Side-chain changes in a minibinder against a polymerase beta nucleotidyltransferase domain protein

The starting design is a 91-residue minibinder that rests its third and fourth helices against a polymerase beta nucleotidyltransferase domain-containing protein from unclassified Candidatus Dependentiae. All structures here are modeled, and every effect on binding is a prediction rather than a measurement.

Target sequence: MHCSIKMETKMLKNIDEKTKKKIIDLISVILPEAQIYLFGSRARQDFRQSSDIDIALNTGEMIDFGIMLEIKDVLNATNIPQKIDVVDMNLISKEMRAEIEAEGILWKK

Starting design: SYAEEVERKLRERGYPEENIKVIVALVSLLDKAPSEELRELLARAVIALIYGIEDLPPKAQEIIVRAIINVFKRYLGDEIVDKALEEVENQ

Predicted starting complex, target first:
């Protein structure tokens, strides 16, 4: 159906700018030193509108677990309809870290 | 003043009075920041709070409000922040 193809084409942007800005702003005030990456299906252009938003954070060391929980709580409290998954790049497997470094989209240095 | 303008705009947009009081208290703390860099971070935190709680139910607003209060406490200390929050509660 042409209608379904055109709708998927209209969603080629990995995320709308308003949602992206909200995520960056909230993370940046809680953890200003973190690099922020978008990864997963949205970074690969292999996603649907309902797909999760996968965020990776990097400070160069393990992020305090209380701060990670606060970031997750804050992002999930917003009116962003997609599930937001947040990972610490310094706690994931070497394979996953390499994938994010290769395919992730840098949102904030 | 900046705080008066923020308070007016928040009332116009229908923010709950308890959230307006918290935001006004946090704005009042910006001059307590020990450096311009920290003052700018805390100002961004206030802005992120204002837009982050827009159109959210009270429980969700509380989560974001608490997180931004914690940001202020991390950089200015619990006592200074708690005193400012107590002062606006008594208004």
């Amino acid at each position: 159906m042409h209608c379904s193809i055109k709708m998927e084409t209209k969603m080629l942007k990995n995320i709308d700018e308003k949602t992206k800005k909200k995520i960056i702003d909230l993370i940046s005030v809680i953890l200003p030193e973190a690099q922020i990456y978008l990864f997963g299906s949205r970074a690969r252009q292999d996603f649907r509108q309902s797909s999760d938003i996968d965020i990776a954070l990097n400070t160069g060391e393990m992020i305090d677990f209380g701060i990670m929980l606060e970031i997750k709580d804050v992002l999930n409290a917003t009116n962003i309809p997609q599930k937001i998954d947040v990972v610490d790049m310094n706690l994931i497997s070497k394979e996953m870290r390499a994938e994010i470094e290769a395919e992730g989209i840098l949102w904030k240095k | 003043s900046y705080a008066e303008e923020v308070e007016r705009k928040l009332r116009e947009r229908g923010y709950p009075e308890e959230n307006i009081k918290v935001i006004v208290a946090l704005v009042s703390l910006l001059d307590k920041a020990p450096s311009e860099e920290l003052r700018e971070l805390l100002a961004r935190a206030v802005i992120a709070l204002i837009y982050g709680i827009e159109d959210l139910p009270p429980k969700a607003q509380e989560i974001i409000v608490r997180a931004i209060i914690n940001v202020f406490k991390r950089y200015l200390g619990d006592e200074i922040v708690d005193k400012a929050l107590e002062e606006v509660e008594n208004q």

On binder helix 3, Leu41 lies against target Pro32, while Ala45 and Ala48 cover target Val29. Loop residue Leu56 reaches target Thr78 and Asn79. On helix 4, Ala60, Ile63 and Ile64 gather around target Ala77, Val71 meets target Ile30, and Ala67, Asn70 and Arg74 engage target Glu70. Each round is compared with the template, the best design up to that point.

1. Against the target, the A45G+I68F+N70Q variant is predicted to perform far worse than the template. Phe68 gains contact with target Leu26 and Val29, but Gly45 only grazes Val29, and Gln70 loses the hydrogen bond to target Glu70. The added aromatic surface apparently cannot offset these losses.

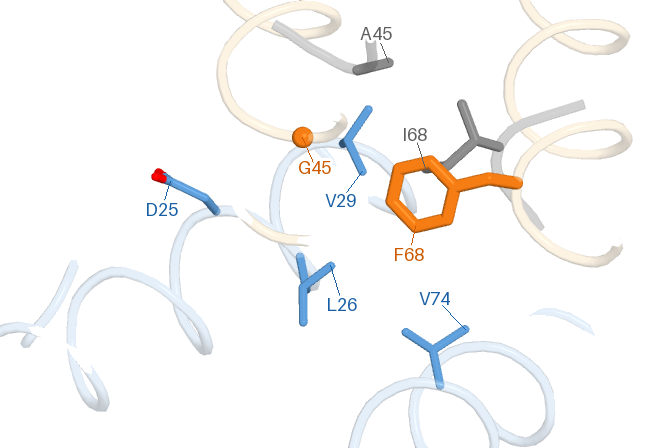
A45G and I68F near target Asp25, Leu26, Val29 and Val74, with old side chains gray, new ones orange and target residues blue. These views use one predicted model apiece and draw its polar contacts as dashes; a bond that most other predictions lack is treated as absent in the text.

2. From what the model says, A48K+A60F+R74A likely diminishes binding severely, and no reliable complex emerges. Large side chains replace the alanines facing target Val29 and Ala77, while Ala74 cannot supply arginine's salt bridge to target Glu70 or its hydrogen bond to the target Ile30 backbone. Crowding or lost anchoring could be responsible.

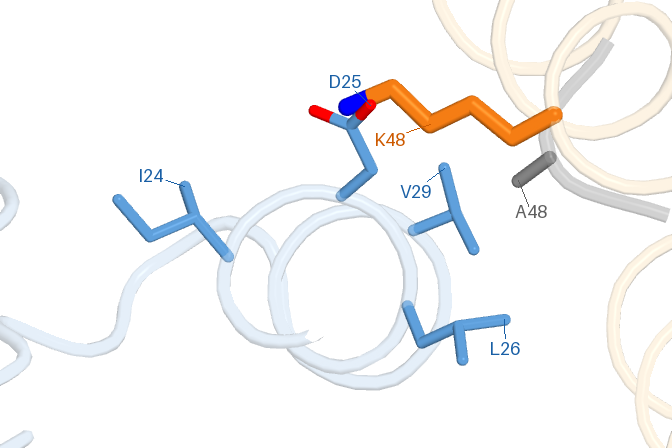
A48K laid onto the earlier design's pose, near target Ile24, Asp25, Leu26 and Val29.

3. With L41F+D55G in place, the binder is predicted to bind much less readily. Phe41 meets target Pro32 as leucine does, and position 55 has no persistent target contact before or after. The contacts do not explain the drop.

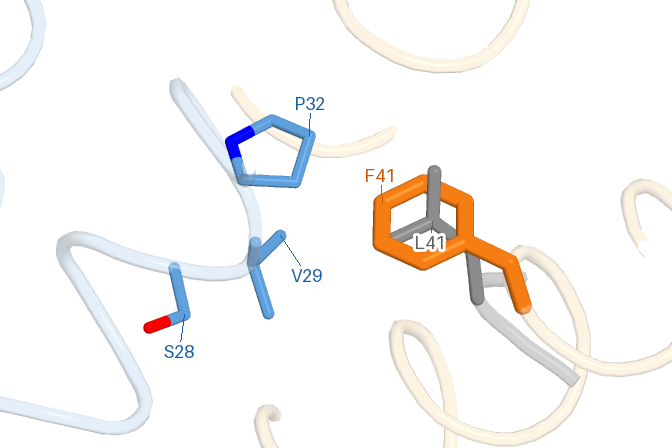
L41F near target Ser28, Val29 and Pro32.

4. Compared with the template, E54M+I63L+R74I produces far looser predicted binding, with no dependable placement on the target. Glu54 only skims target Asn79, so the likelier costs are removing Arg74's polar bonds and reshaping Ile63, which spans target Asp73, Val74 and Ala77.

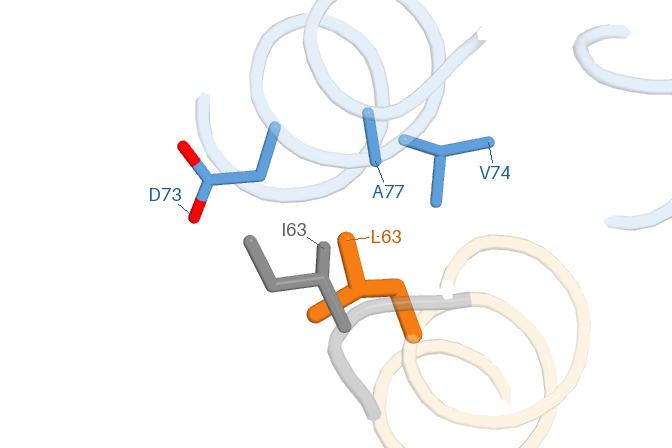
I63L near target Asp73, Val74 and Ala77.

5. The A45S+L56F+N70D variant performs worse than the template in the model. Ser45 adds a hydrogen bond to the target Val29 backbone, and Phe56 leaves target Thr78 and Asn79 for Leu26. Asp70 trades a hydrogen bond for a negative charge beside target Glu70, a plausible source of repulsion.

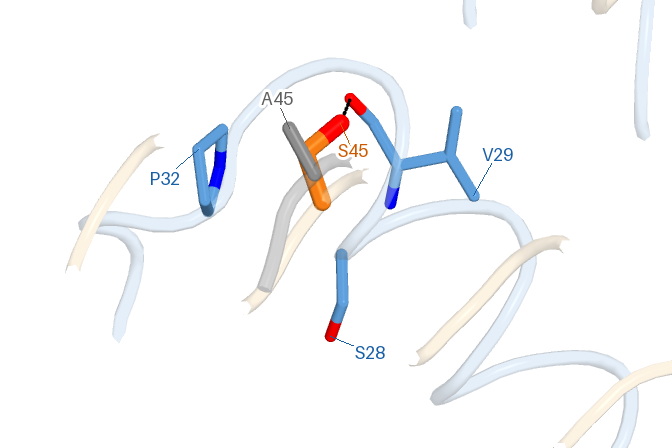
A45S, with the old binder laid onto the new pose, near target Ser28, Val29 and Pro32.

6. The model indicates that L56A+A60G likely enhances binding. Ala56 keeps target Thr78 but releases Asn79, and Gly60 only brushes target Ala77. Meanwhile, binder Tyr51 gains a backbone hydrogen bond to target Lys22, Asp55 reaches target Asn79, and Ile64 reaches target Thr78. Trimming these side chains may let their neighbors settle closer. This variant becomes the template.

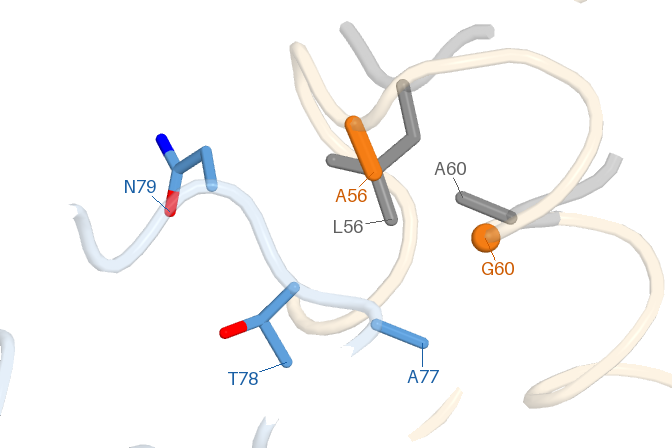
L56A and A60G near target Ala77, Thr78 and Asn79.

7. Carrying L41R+A45Q, the binder is expected to bind far less readily, and the model cannot place it with confidence. In the template, Leu41 and Ala45 cover target Val29, with Leu41 also on target Pro32. Long polar side chains probably suit this close, nonpolar patch poorly.

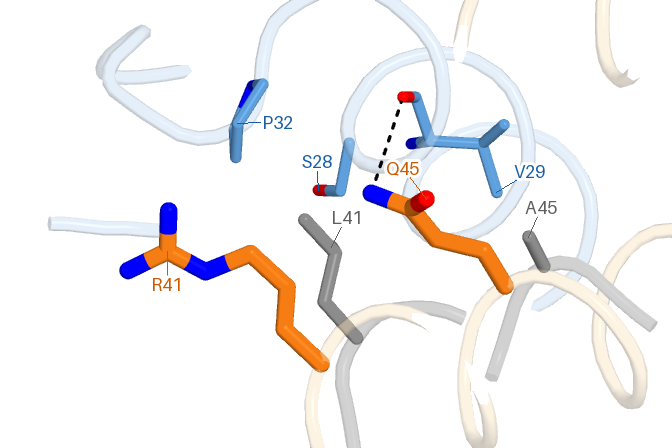
L41R and A45Q near target Ser28, Val29 and Pro32.

8. Relative to the template, P16S+D55G+E86K gives tighter predicted binding. Positions 16 and 86 make no lasting target contact, and Gly55 retains only a trace of aspartate's contact with target Asn79. The contacts do not account for the gain, though loop flexibility or the more positive net charge might. All three changes enter the template. Since D55G also appears in round 3, suspicion there shifts toward Phe41, although the templates differ.

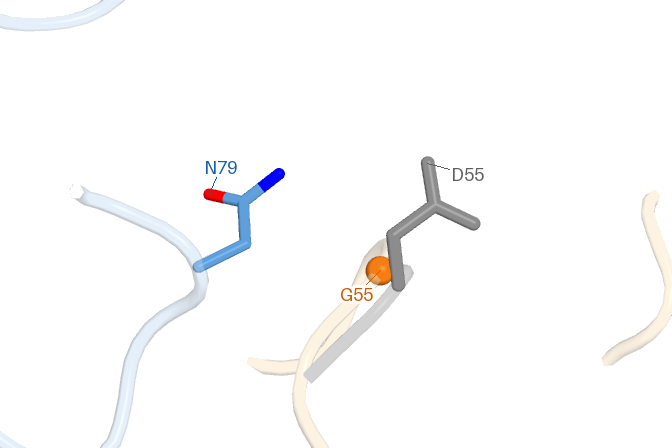
D55G near target Asn79.

9. The A67E+I68L variant is computed to perform far worse than the template. Glu67 extends to target Ile30 and Val74 but brings its negative charge close to target Glu70, and Leu68 loses a faint contact with target Val29. Binder Arg66 gains a salt bridge to target Asp73, yet the backbone hydrogen bonds of binder Tyr51 and Glu54 to target Lys22 and Asn79 disappear. As in round 5, charge repulsion may contribute.

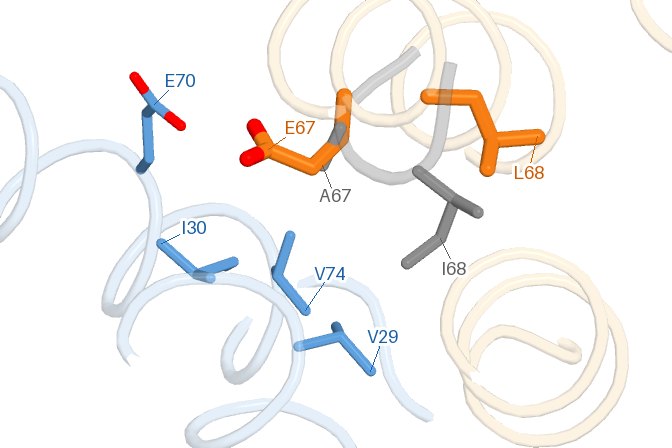
A67E and I68L near target Val29, Ile30, Glu70 and Val74.

10. According to the model, L41S+A48I+I64V likely diminishes binding. Ile48 adds target Leu26 to its contacts, but the shorter Ser41 leaves target Val29 and Pro32, and Val64 leaves target Ala77 and Thr78. The binder shifts and loses both backbone hydrogen bonds, suggesting that the original side-chain lengths help seat it.

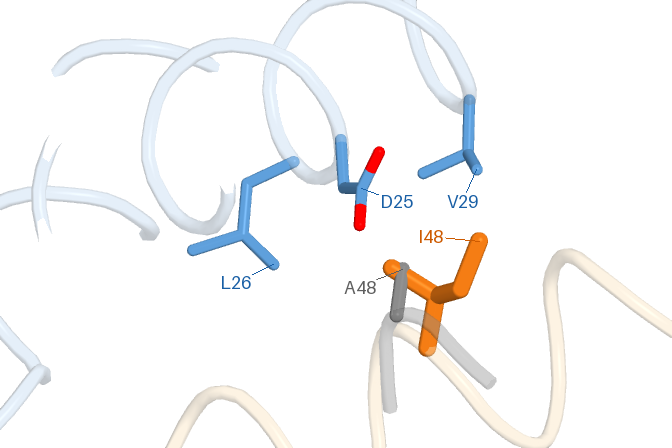
A48I near target Asp25, Leu26 and Val29.

11. With Y51W+A56Q, the binder is predicted to engage the target much less readily. Gln56 forms hydrogen bonds with target Asn79, including its backbone, but binder Glu54 loses its own bond there. Trp51 merely grazes target Lys22, and binder Ile64 comes off target Thr78. The new bonds seem to come at the expense of the existing fit.

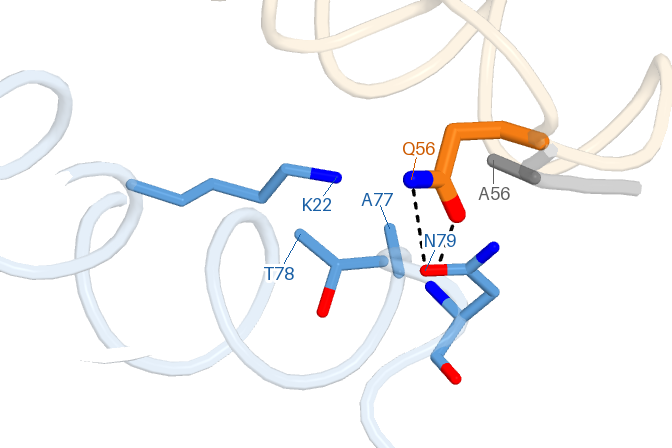
A56Q near target Lys22, Ala77, Thr78 and Asn79.

12. Set against the template, L41S+P57V+V71W yields far looser modeled binding and no trustworthy pose. Ser41 again removes the leucine covering target Val29 and Pro32, Val57 replaces a rigid loop proline near target Ala77, and Trp71 puts a large ring where valine meets target Ile30. Their effects cannot be separated.

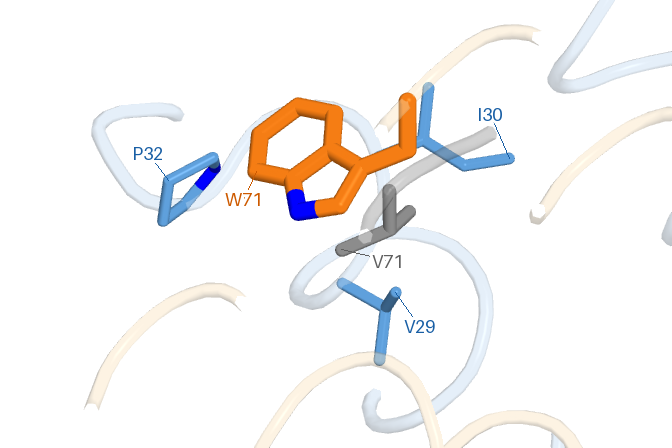
V71W near target Val29, Ile30 and Pro32.

13. The A56S+I63P+I68V variant is predicted to fall far below the template. Ser56 loses target Thr78, Pro63 loses target Val74, and Val68 no longer reaches target Val29. The binder shifts, and a new salt bridge from its Glu54 to target Lys18 does not compensate. Proline, lacking a backbone amide hydrogen, may also distort helix 4.

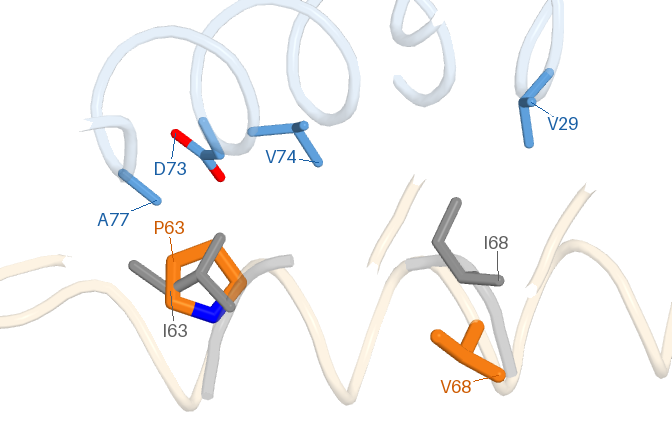
I63P and I68V near target Val29, Asp73, Val74 and Ala77.

14. The model suggests that R44E+A45V greatly diminishes binding. Both positions keep their contact with target Val29, faint in the case of 44, but binder Leu41 loses target Pro32. The branched valine may prop helix 3 away, though the charge reversal could also matter.

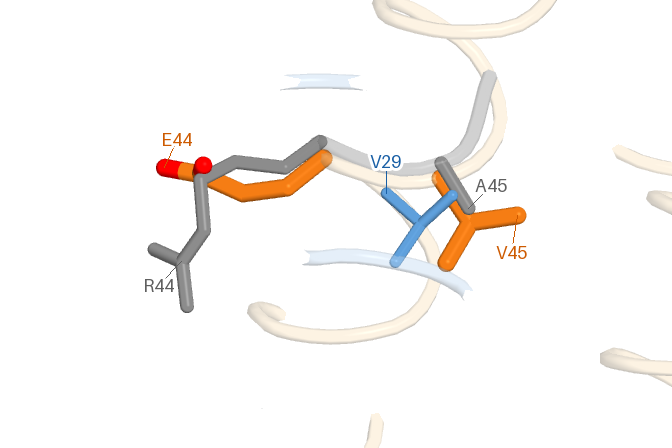
A45V and R44E near target Val29.

15. Once it carries G55P+A56P, the binder is expected to bind much less readily. These loop positions lose touch with target Asn79 and Thr78, the pose shifts, and the backbone hydrogen bonds to target Lys22 and Asn79 are gone. Consecutive prolines probably restrict the loop to an unsuitable shape.

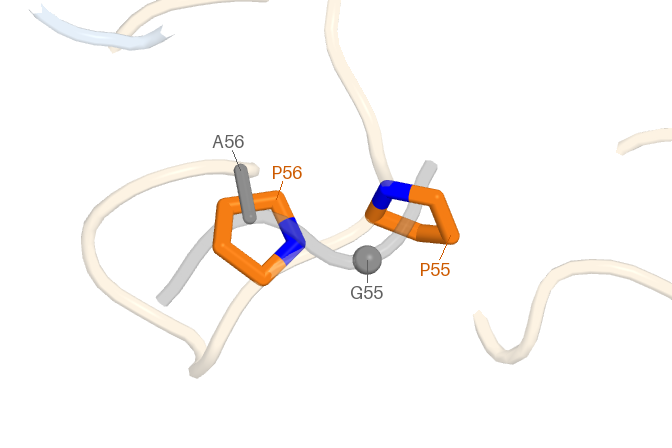
A56P and G55P, with the old binder laid onto the new pose and no target residue close enough to be drawn.

16. L41R+Y51W+G55Y produces far looser predicted binding than the template. Arg41 gives up target Val29 and hardly meets Pro32, Trp51 again lacks the bond to target Lys22, and Tyr55 adds nothing at target Asn79. Binder Leu49 and Ile53 gain contacts, but these apparently do not replace the lost ones.

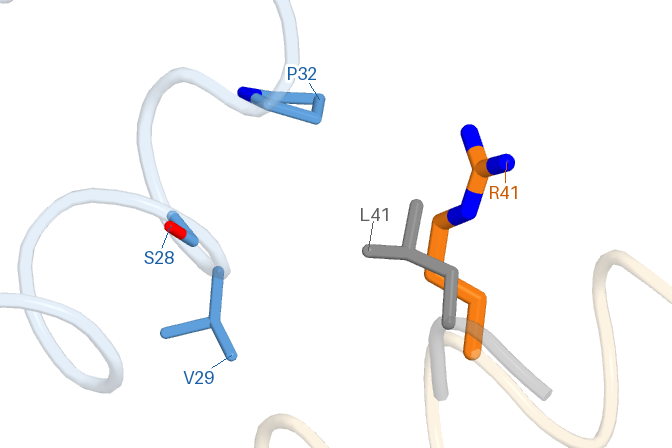
L41R near target Ser28, Val29 and Pro32.

17. In the model, the L41Y+A48G+E54D variant performs far worse than the template. Tyr41 adds a hydrogen bond to the target Val29 backbone, and Asp54 exchanges its backbone bond to target Asn79 for a salt bridge with target Lys22. However, Gly48 loses target Asp25 and Val29, binder Ala45 also leaves Val29, and binder Tyr51 loses its bond to Lys22. Disturbed seating of helix 3 may outweigh the polar gains.

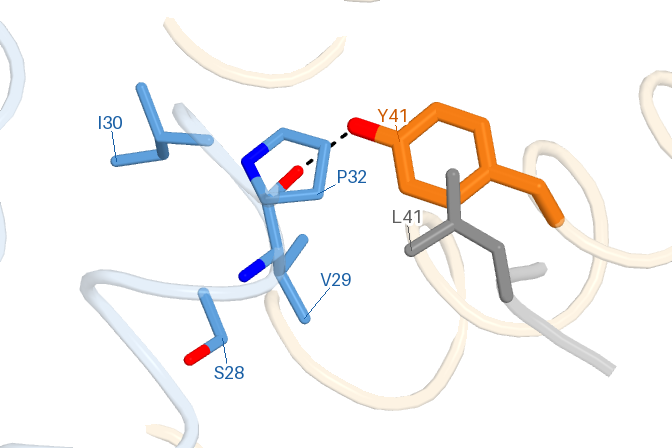
L41Y near target Ser28, Val29, Ile30 and Pro32.

18. By the model's account, R44S+G60I likely weakens binding sharply, leaving no credible complex. Arg44 and Gly60 only skirt target Val29 and Ala77, respectively. Together with rounds 2 and 6, this suggests that position 60 has little room, although no variant changes it alone.

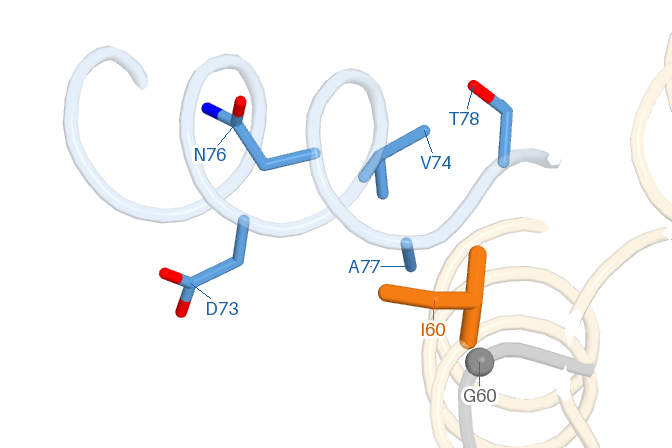
G60I laid onto the earlier design's pose, near target Asp73, Val74, Asn76, Ala77 and Thr78.

The best design overall is the round 8 template, which carries P16S+D55G+L56A+A60G+E86K. It is predicted to bind far better than the starting design, with a confidently modeled interface.

Final design: SYAEEVERKLRERGYSEENIKVIVALVSLLDKAPSEELRELLARAVIALIYGIEGAPPKGQEIIVRAIINVFKRYLGDEIVDKALKEVENQ

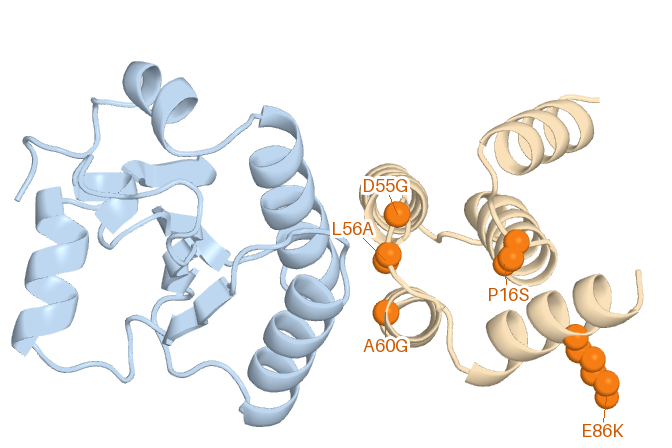
The whole final complex, with the target pale blue, the binder pale orange and side chains that differ from the start as orange spheres.

The predictions favor a close, mostly nonpolar fit to the target helices bearing Val29 and Ala77. On binder helix 3, they favor leucine at 41 over target Val29 and Pro32, with alanines at 45 and 48 against Val29. On helix 4, they favor Ile63 and Ile64 around target Ala77, a small neutral Ala67 beside target Glu70, and Val71 on target Ile30, whose backbone accepts a hydrogen bond from Arg74. Small residues at binder positions 55, 56 and 60 appear to suit the region around target Thr78 and Asn79, where the favored pose includes backbone hydrogen bonds from binder Glu54 to target Asn79 and from binder Tyr51 to target Lys22.

The predictions disfavor bulk at binder positions 45, 48, 56 and 60, glycine at 45 or 48, replacements for Leu41 or Arg74, acidic side chains facing target Glu70, and proline at 55, 56 or 63. Extra hydrogen bonds or salt bridges bring no predicted net benefit in variants that lose existing contacts. Because every round combines changes, these preferences remain inferences about individual positions.